# Mutations in a minibinder against a Pseudomonadota morphogenetic protein

The target is a morphogenetic protein from Pseudomonadota.

Target sequence: MKERPVIFNSEMVRAILDGRKTQTRRTIANVGSDNCIPLQKPTKTKDGIYTHVMDAPGHGLCPFGQVGDRLWVRETWARYNIDQDAHDMAYRATTPDDWPKEGRWRPSIHMPRWASRITLEITAVRVERLNDISEEDAKAEGVKPAGDMLPDYSDTFLTPKGDFATAKVAFQRLWQSIYGVDSWNANPWVWVIEFRRVVDSAREVERG

Starting binder sequence: QINLTKEEEKSIVRLAIEFVHAKKDGENAKLTESQFKKILYYLTKAATKLIKDGNLKSPKLVIQMISQTIEGYNQ

Structure prediction before any mutation:
């Protein structure tokens, strides 16, 4: 069992904390036009070895790990020491009520392992085309339900801009807001990583 | 004027959402006059109910969807 970092923005962190988000999609690098990915690149003396991208999980090619491995979440964070004897942490996803107006947030990419409060266990890894995402899987990506804004229609969601949408459309707009319209239109192959939040008693008790 | 079953209401709301987003994506989506009238009736009914229930923030989002439907239909 190995642990690796994963970055989420604050809205996706909130979706994880709310129990709505149990999947994440990440673009697969180095997929050729023939839908193949290298197992071993060619050298001067040896031909390359390739596999179809759909078989890539079985070859252990997912950079986030395999089933049973863990991910530690990097998110926007800060040290928040009001009391000299306390080592309080603040996280932008759950900004403290007394957070100072001029307080500075540190980027997720700079978060060290000891500051991370969320640990995920990988429960499945598969490969899909991005645009083939189903309504059910889009819900599992953590899109925001419309809720009482349209109370008779429980299968309605909100885009990042607040428009009503199906789950897939809400996820499309979320993806576009993070990676750009061209990234969605490319319809890339993606790792689909399913996970559950695991309780790390020492860390989660310390951070609340 | 218009009486919809619960399943028809769900289908009409989903159709409205799909139409609005197809128009945003530049697609040549169309509604029949019957579909357009049903969408307007039902979304207006939803907005009225939210106002009657005292929810002032949520009616703005429904009214915005009505406006988007009208704009797309007239294109």
């Amino acid at each position: 069992m190995k642990e690796r970092p994963v970055i989420f923005n604050s809205e996706m962190v909130r979706a994880i904390l709310d129990g709505r988000k149990t999947q994440t999609r990440r673009t697969i690098a180095n997929v050729g036009s023939d839908n193949c990915i290298p197992l071993q690149k060619p050298t001067k003396t040896k031909d390359g070895i390739y596999t179809h991208v759909m078989d890539a999980p079985g070859h252990g090619l997912c950079p986030f790990g395999q089933v049973g491995d863990r991910l530690w979440v990097r998110e926007t964070w800060a040290r928040y020491n009001i009391d000299q004897d306390a080592h309080d942490m603040a996280y932008r996803a759950t900004t403290p009520d007394d957070w100072p107006k001029e307080g500075r947030w540190r980027p997720s990419i700079h978060m060290p392992r000891w500051a991370s409060r969320i640990t995920l266990e990988i429960t499945a890894v598969r490969v899909e085309r991005l645009n083939d995402i189903s309504e059910e899987d889009a819900k599992a990506e953590g899109v925001k339900p419309a809720g009482d804004m349209l109370p008779d229609y429980s299968d309605t969601f909100l885009t990042p801009k607040g428009d009503f949408a199906t789950a897939k459309v809400a996820f499309q707009r979320l993806w576009q807001s993070i990676y750009g319209v061209d990234s969605w239109n490319a319809n890339p192959w993606v790792w689909v990583i399913e996970f559950r939040r695991v309780v790390d008693s020492a860390r989660e008790v310390e951070r609340g | 004027q218009i009486n919809l079953t619960k399943e028809e209401e769900k289908s009409i709301v989903r159709l409205a959402i799909e139409f609005v987003h197809a128009k945003k994506d530049g697609e040549n989506a169309k509604l029949t006059e019957s579909q357009f009238k049903k969408i307007l009736y039902y979304l207006t009914k939803a907005a009225t109910k939210l106002i009657k229930d005292g929810n002032l923030k949520s009616p703005k989002l429904v009214i915005q969807m009505i406006s988007q439907t009208i704009e797309g239909y007239n294109q």

All structures and binding changes described here are computed predictions, not laboratory measurements.

## Step 1: I17L

Swap in I17L and the predicted binding ends up far stronger than that of the starting design. In binder helix 1, Ile17 rests against target Phe164 and Ala165. Leucine keeps both contacts and also reaches target Thr166, although binder Gln64 loses its hydrogen bond to target Asp163. Branching farther from the backbone may fit this patch better, and leucine generally suits helices. This variant becomes the reference, the design on which further mutations are made.

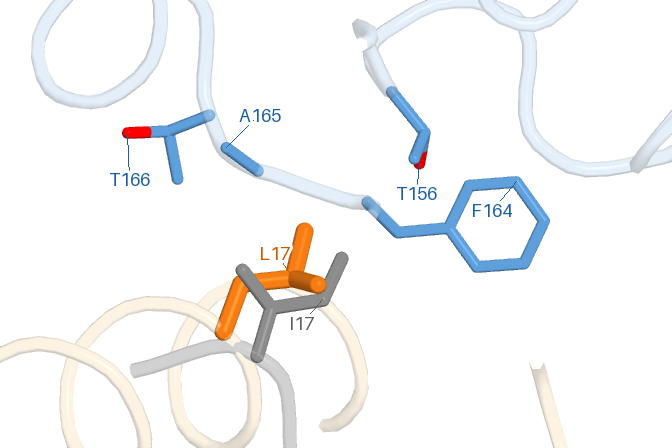
I17L, with the old side chain in gray, the new one in orange, and target Thr156, Phe164, Ala165 and Thr166 in blue. Each close-up shows one of several predicted models, with close polar atoms joined by dashes; a bond that most other predictions lack is treated as absent in the text.

## Step 2: E9Y

Per the model, E9Y severely impairs recognition of the target. Glu9, in binder helix 1, only grazes target Tyr153, and the tyrosine variant cannot be placed reliably on the target. Added bulk or lost charge may matter, but so slight a contact does not explain the drop. The reference keeps Glu9.

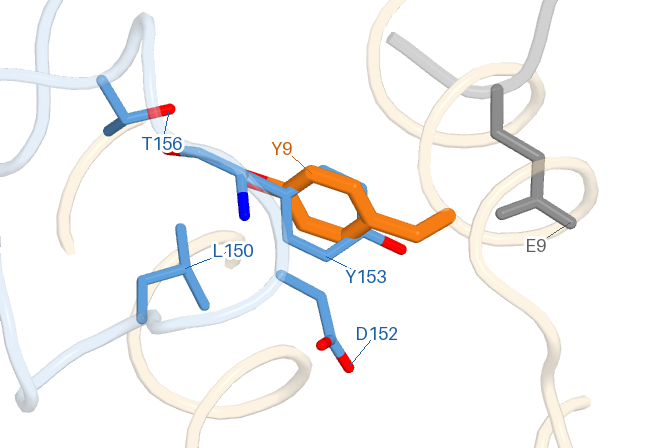
E9Y laid onto the reference pose, with target Leu150, Asp152, Tyr153 and Thr156.

## Step 3: E9W

The binder bearing E9W is predicted to underperform the reference by a wide margin. Glutamate's marginal contact with target Tyr153 again gives way to an uncertain binding mode. Both aromatic replacements are discarded, and together they suggest that this peripheral position favors a flexible, charged side chain over a large ring.

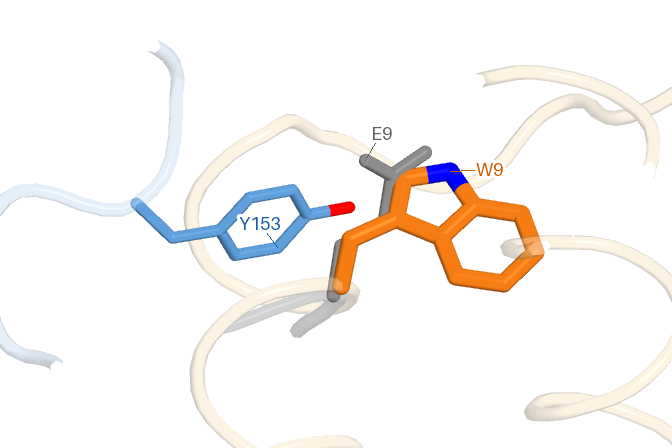
E9W beside target Tyr153.

## Step 4: N55H

With N55H swapped in, the design is expected to be a much weaker binder. Asn55 lies in a binder loop and hydrogen-bonds to the backbone of target Asp148, whereas histidine yields no dependable complex. Its ring may be unable to reproduce the geometry of the smaller amide. Asn55 stays.

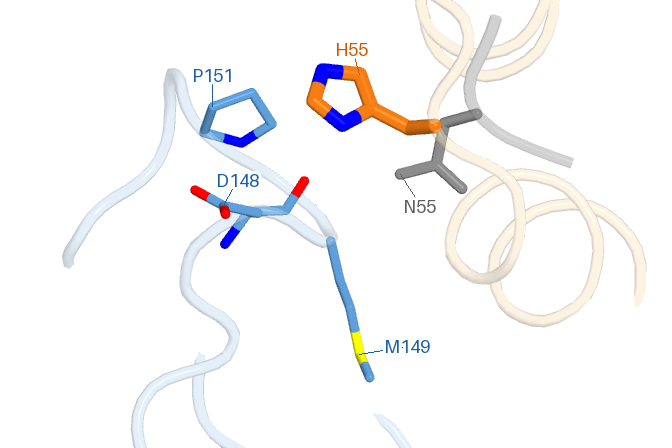
N55H near target Asp148, Met149 and Pro151.

## Step 5: S58I

Per the model, S58I probably impairs recognition of the target. Ser58, in binder helix 3, lies against target Met149 and hydrogen-bonds to its backbone. Isoleucine retains the packing but cannot form the bond. Its larger side chain may sit awkwardly so close to the target backbone, and the mutation is not kept.

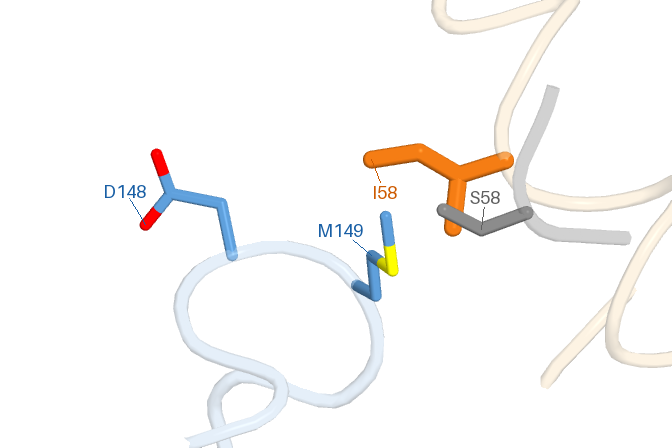
S58I with target Asp148 and Met149.

## Step 6: L61V

The binder bearing L61V falls far short of the reference in the prediction. Leu61, in binder helix 3, makes hydrophobic contact with target Phe164, but the valine variant has no well-defined placement. Valine may be too short to reach the ring, and it is also less favorable in a helix. The reference is unchanged.

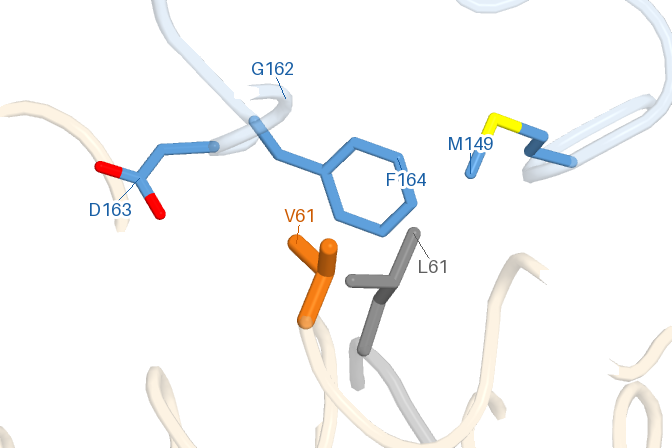
L61V with target Met149, Gly162, Asp163 and Phe164.

## Step 7: L61Y

Swap in L61Y and the modelled binding ends up far weaker. Where leucine meets target Phe164, tyrosine produces no trustworthy arrangement, so it is set aside. Since both a smaller and a larger residue fare badly, the site appears sensitive to shape.

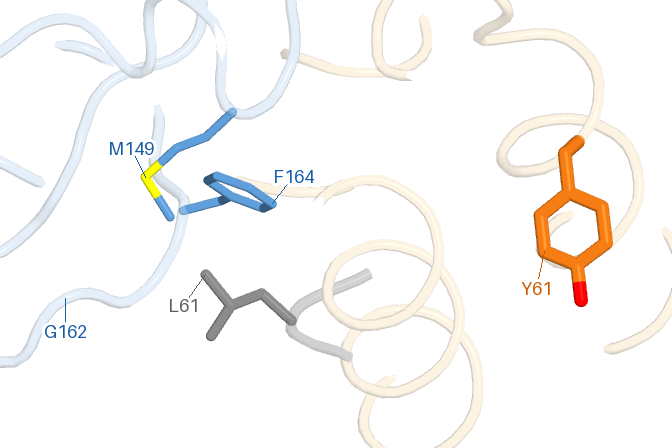
L61Y overlaid on the reference pose, with target Met149, Gly162 and Phe164.

## Step 8: S58V

According to the model, S58V impairs recognition of the target. Like isoleucine, valine touches target Met149 without bonding to its backbone. Elsewhere, binder Lys6 gains a salt bridge to target Asp152 and binder Lys49 meets target Pro151, but these additions do not rescue the variant. Even a small branched side chain may be too bulky here, and serine is retained.

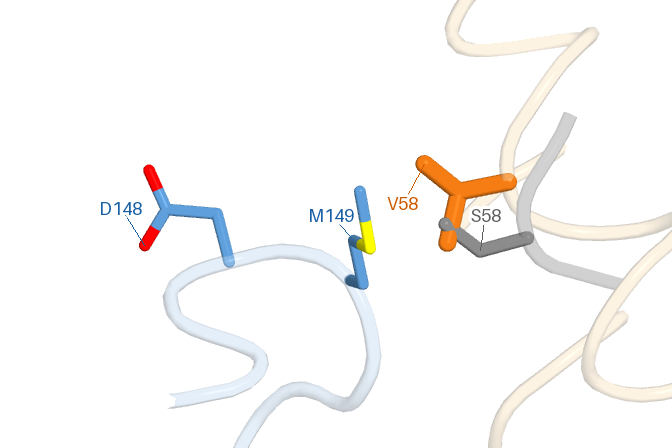
S58V beside target Asp148 and Met149.

## Step 9: L61D

The binder bearing L61D is computed to perform far below the reference. Aspartate puts a charge where leucine covers target Phe164, and no reliable complex emerges. Burying a carboxylate against a nonpolar ring is probably costly, and aspartate, like valine and tyrosine, lacks leucine's shape. Leu61 remains.

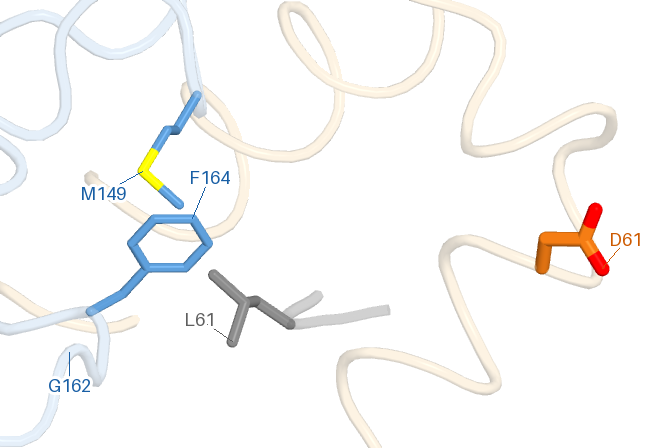
L61D superimposed on the reference pose, with target Met149, Gly162 and Phe164.

## Step 10: D25E

Introduce D25E and the predicted result is a much weaker binder. Asp25, in binder helix 1, forms a salt bridge with target Arg173. Glutamate carries the same charge, yet the binder's position becomes uncertain. The pairing may depend on a reach that the extra methylene group upsets. The reference keeps aspartate.

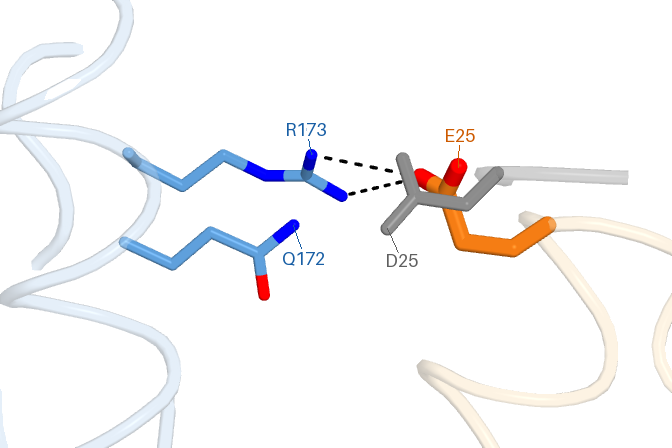
D25E with target Gln172 and Arg173.

## Step 11: S58W

Per the model, S58W weakens recognition of the target. Tryptophan preserves the contact with target Met149, gives up the backbone hydrogen bond and finds no new partner despite its size. It is dropped, and the results for isoleucine, valine and tryptophan all suggest that hydrophobic bulk is unwelcome here.

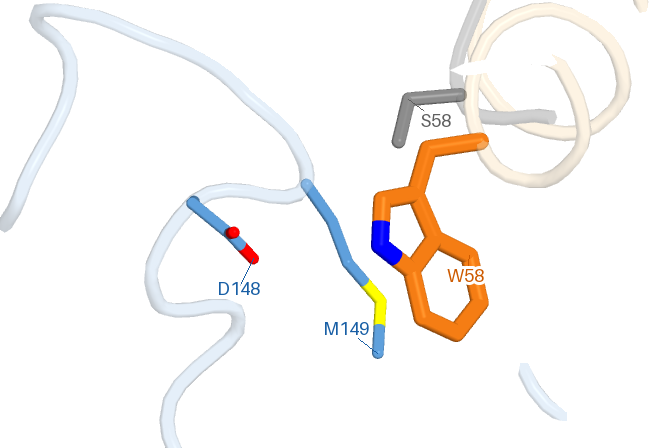
S58W near target Asp148 and Met149.

## Step 12: V13F

The binder bearing V13F is predicted to outperform the reference by a wide margin. Val13, in binder helix 1, contacts only target Tyr153, while phenylalanine extends to target Leu150 and Thr156 as well. The ring plausibly fills space along this target loop that valine leaves empty, outweighing the lost contact between binder Leu50 and target Pro151. V13F/I17L becomes the reference.

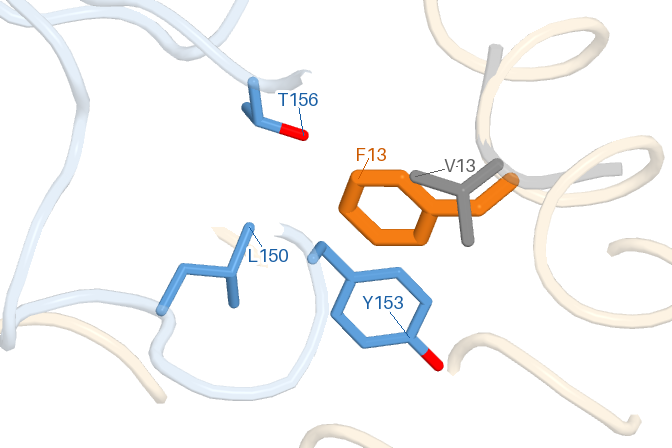
V13F with target Leu150, Tyr153 and Thr156.

## Step 13: L50W

Swap in L50W and the computed binding ends up far weaker. Leu50, in binder helix 2, now rests on target Leu150. Tryptophan keeps this contact and adds target Tyr153, which binder Lys10 also picks up.

However, binder Leu17 parts from target Thr166, binder Ala46 leaves target Tyr153, and binder Lys49 loses its salt bridge to target Asp152. The large indole seems to gain its contact by disturbing the surrounding interface, and it is not carried forward.

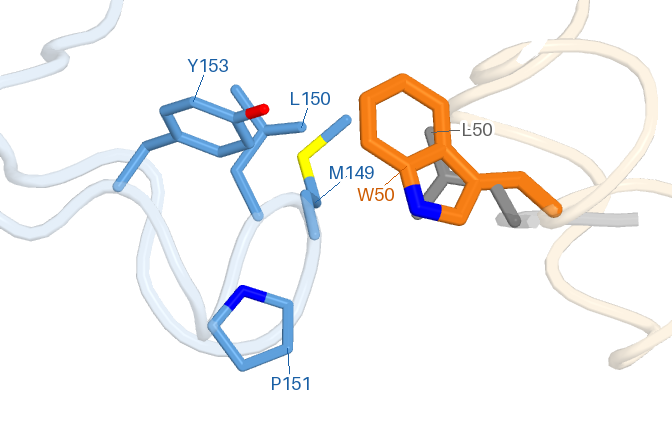
L50W with target Met149, Leu150, Pro151 and Tyr153.

## Step 14: Y42V

In the model, Y42V enhances recognition of the target. Tyr42, in binder helix 2, packs against and hydrogen-bonds to target Tyr153 in the starting design, but has no consistent target contact in the current reference. Valine merely brushes that ring. Target Tyr153 gains contact with binder Lys10 and loses it with binder Ala46, and a backbone hydrogen bond between binder His21 and target Arg173 disappears.

These shifts do not clearly explain the gain, though removing an idle ring may ease crowding near binder Phe13. V13F/I17L/Y42V becomes the reference.

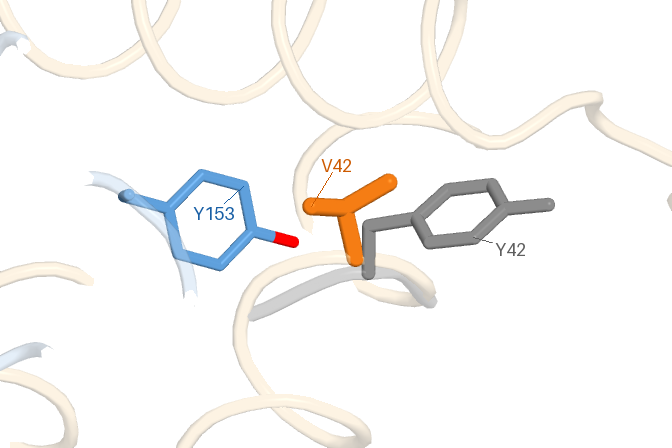
Y42V beside target Tyr153.

## Step 15: K10M

The binder bearing K10M is expected to perform like the reference. At this position in binder helix 1, lysine and methionine both lie against target Tyr153. The contact therefore seems to rely on a long, flexible chain more than on a positive charge. The reference keeps Lys10.

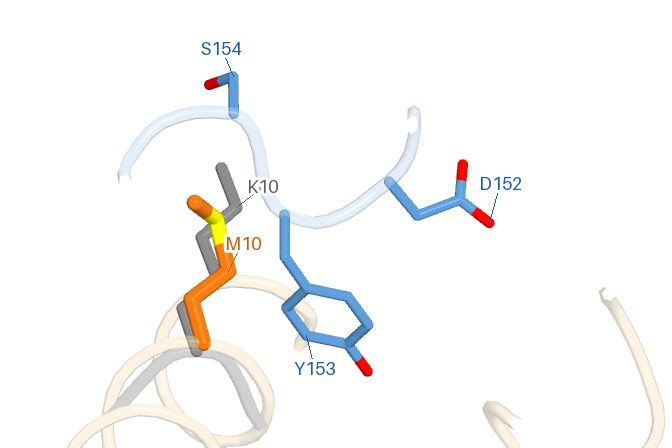
K10M with target Asp152, Tyr153 and Ser154.

## Step 16: S58G

Swap in S58G and the design is predicted to bind about as well as the reference. Glycine loses the hydrogen bond to the backbone of target Met149 and only skims that residue and target Phe164. Meanwhile, binder Lys57 and Leu61 gain contact with target Met149, and binder Leu50 with target Leu150.

The bond thus appears dispensable, at least in this background, when a small residue lets its neighbors approach. Size may better explain why the larger replacements fare poorly. Ser58 is retained.

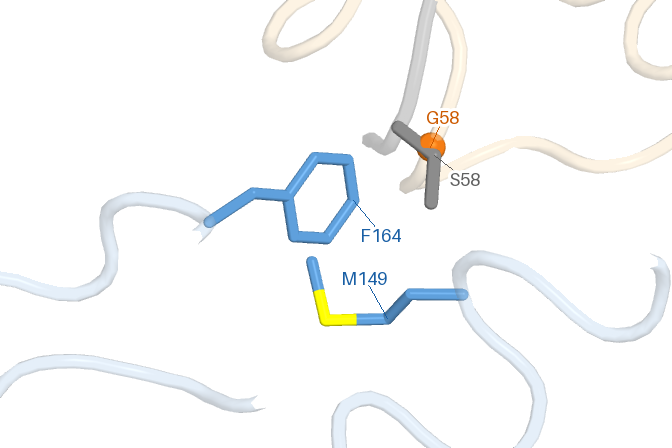
S58G with target Met149 and Phe164.

## Step 17: K49R

Per the model, K49R leaves recognition of the target essentially intact. Lys49, in binder helix 2, lies alongside target Asp152 and forms a salt bridge with it. Arginine preserves the bridge without the packing, which suggests that positive charge is the useful feature. Lysine stays in the reference.

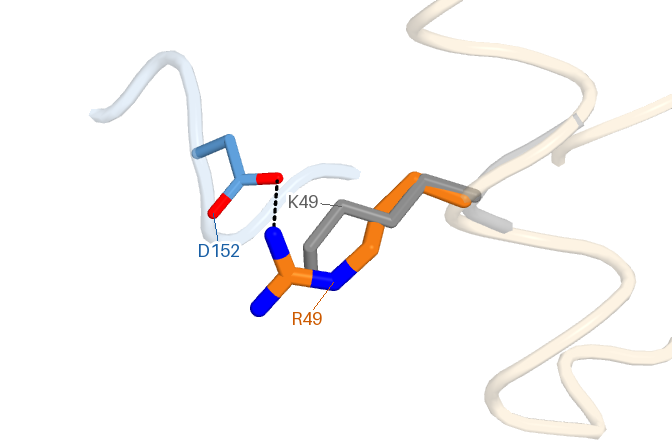
K49R beside target Asp152.

## Step 18: F13Y

The binder bearing F13Y is predicted to underperform the reference. Binder Phe13 at this point contacts target Leu150 and Tyr153. Tyrosine keeps both, and also touches and hydrogen-bonds to target Thr156. The contacts alone do not explain the decline, although the new bond may not repay the cost of removing water from the hydroxyl. Phenylalanine is kept.

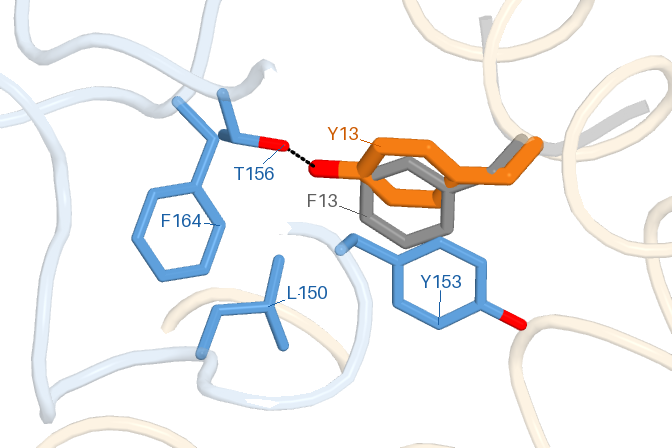
F13Y with target Leu150, Tyr153, Thr156 and Phe164.

## V13F/I17L/Y42V and the target's preferences

The highest-ranked design is V13F/I17L/Y42V, which is predicted to bind far better than the starting design and has a confidently modelled interface.

Its sequence: QINLTKEEEKSIFRLALEFVHAKKDGENAKLTESQFKKILYVLTKAATKLIKDGNLKSPKLVIQMISQTIEGYNQ

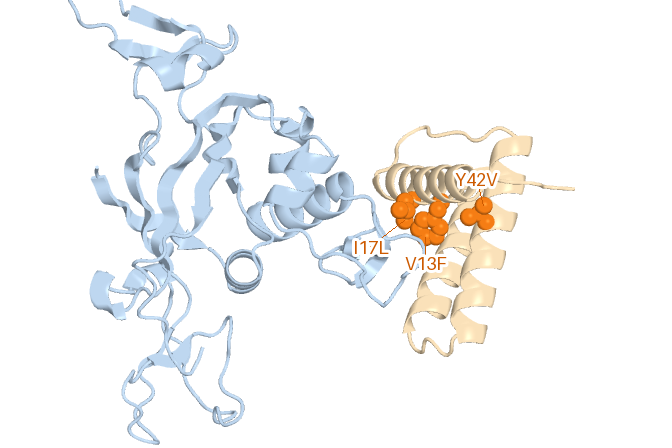
The whole final complex, with the target in pale blue, the binder in pale orange and the side chains that differ from the start as orange spheres.

The predictions favor closely fitted hydrophobic side chains on two target patches. Around target Phe164, leucine is preferred to isoleucine at binder position 17, while binder Leu61, Val62 and Met65 meet the same ring from helix 3. At target Leu150 and Tyr153, binder position 13 does best with phenylalanine, which is larger than valine and less polar than tyrosine. In that setting, binder position 42 favors valine over tyrosine, and position 10 accepts lysine or methionine.

Polar contacts complete the modelled interface. Binder Asp25 pairs with target Arg173 and hydrogen-bonds to target Gln172, and either lysine or arginine at binder position 49 serves target Asp152. Binder His21 hydrogen-bonds to target Arg173 and the Phe164 backbone, binder Lys24 pairs with target Asp163, and binder Arg14 bridges target Glu135 and Asp155, although no mutation tests these binder residues.

On the binder, the predictions argue against tyrosine or tryptophan at position 9, glutamate at 25, tryptophan at 50, histidine at 55, hydrophobic residues larger than serine at 58, and valine, tyrosine or aspartate at 61. Overall, they favor side chains that fit the available space over those that simply add contacts.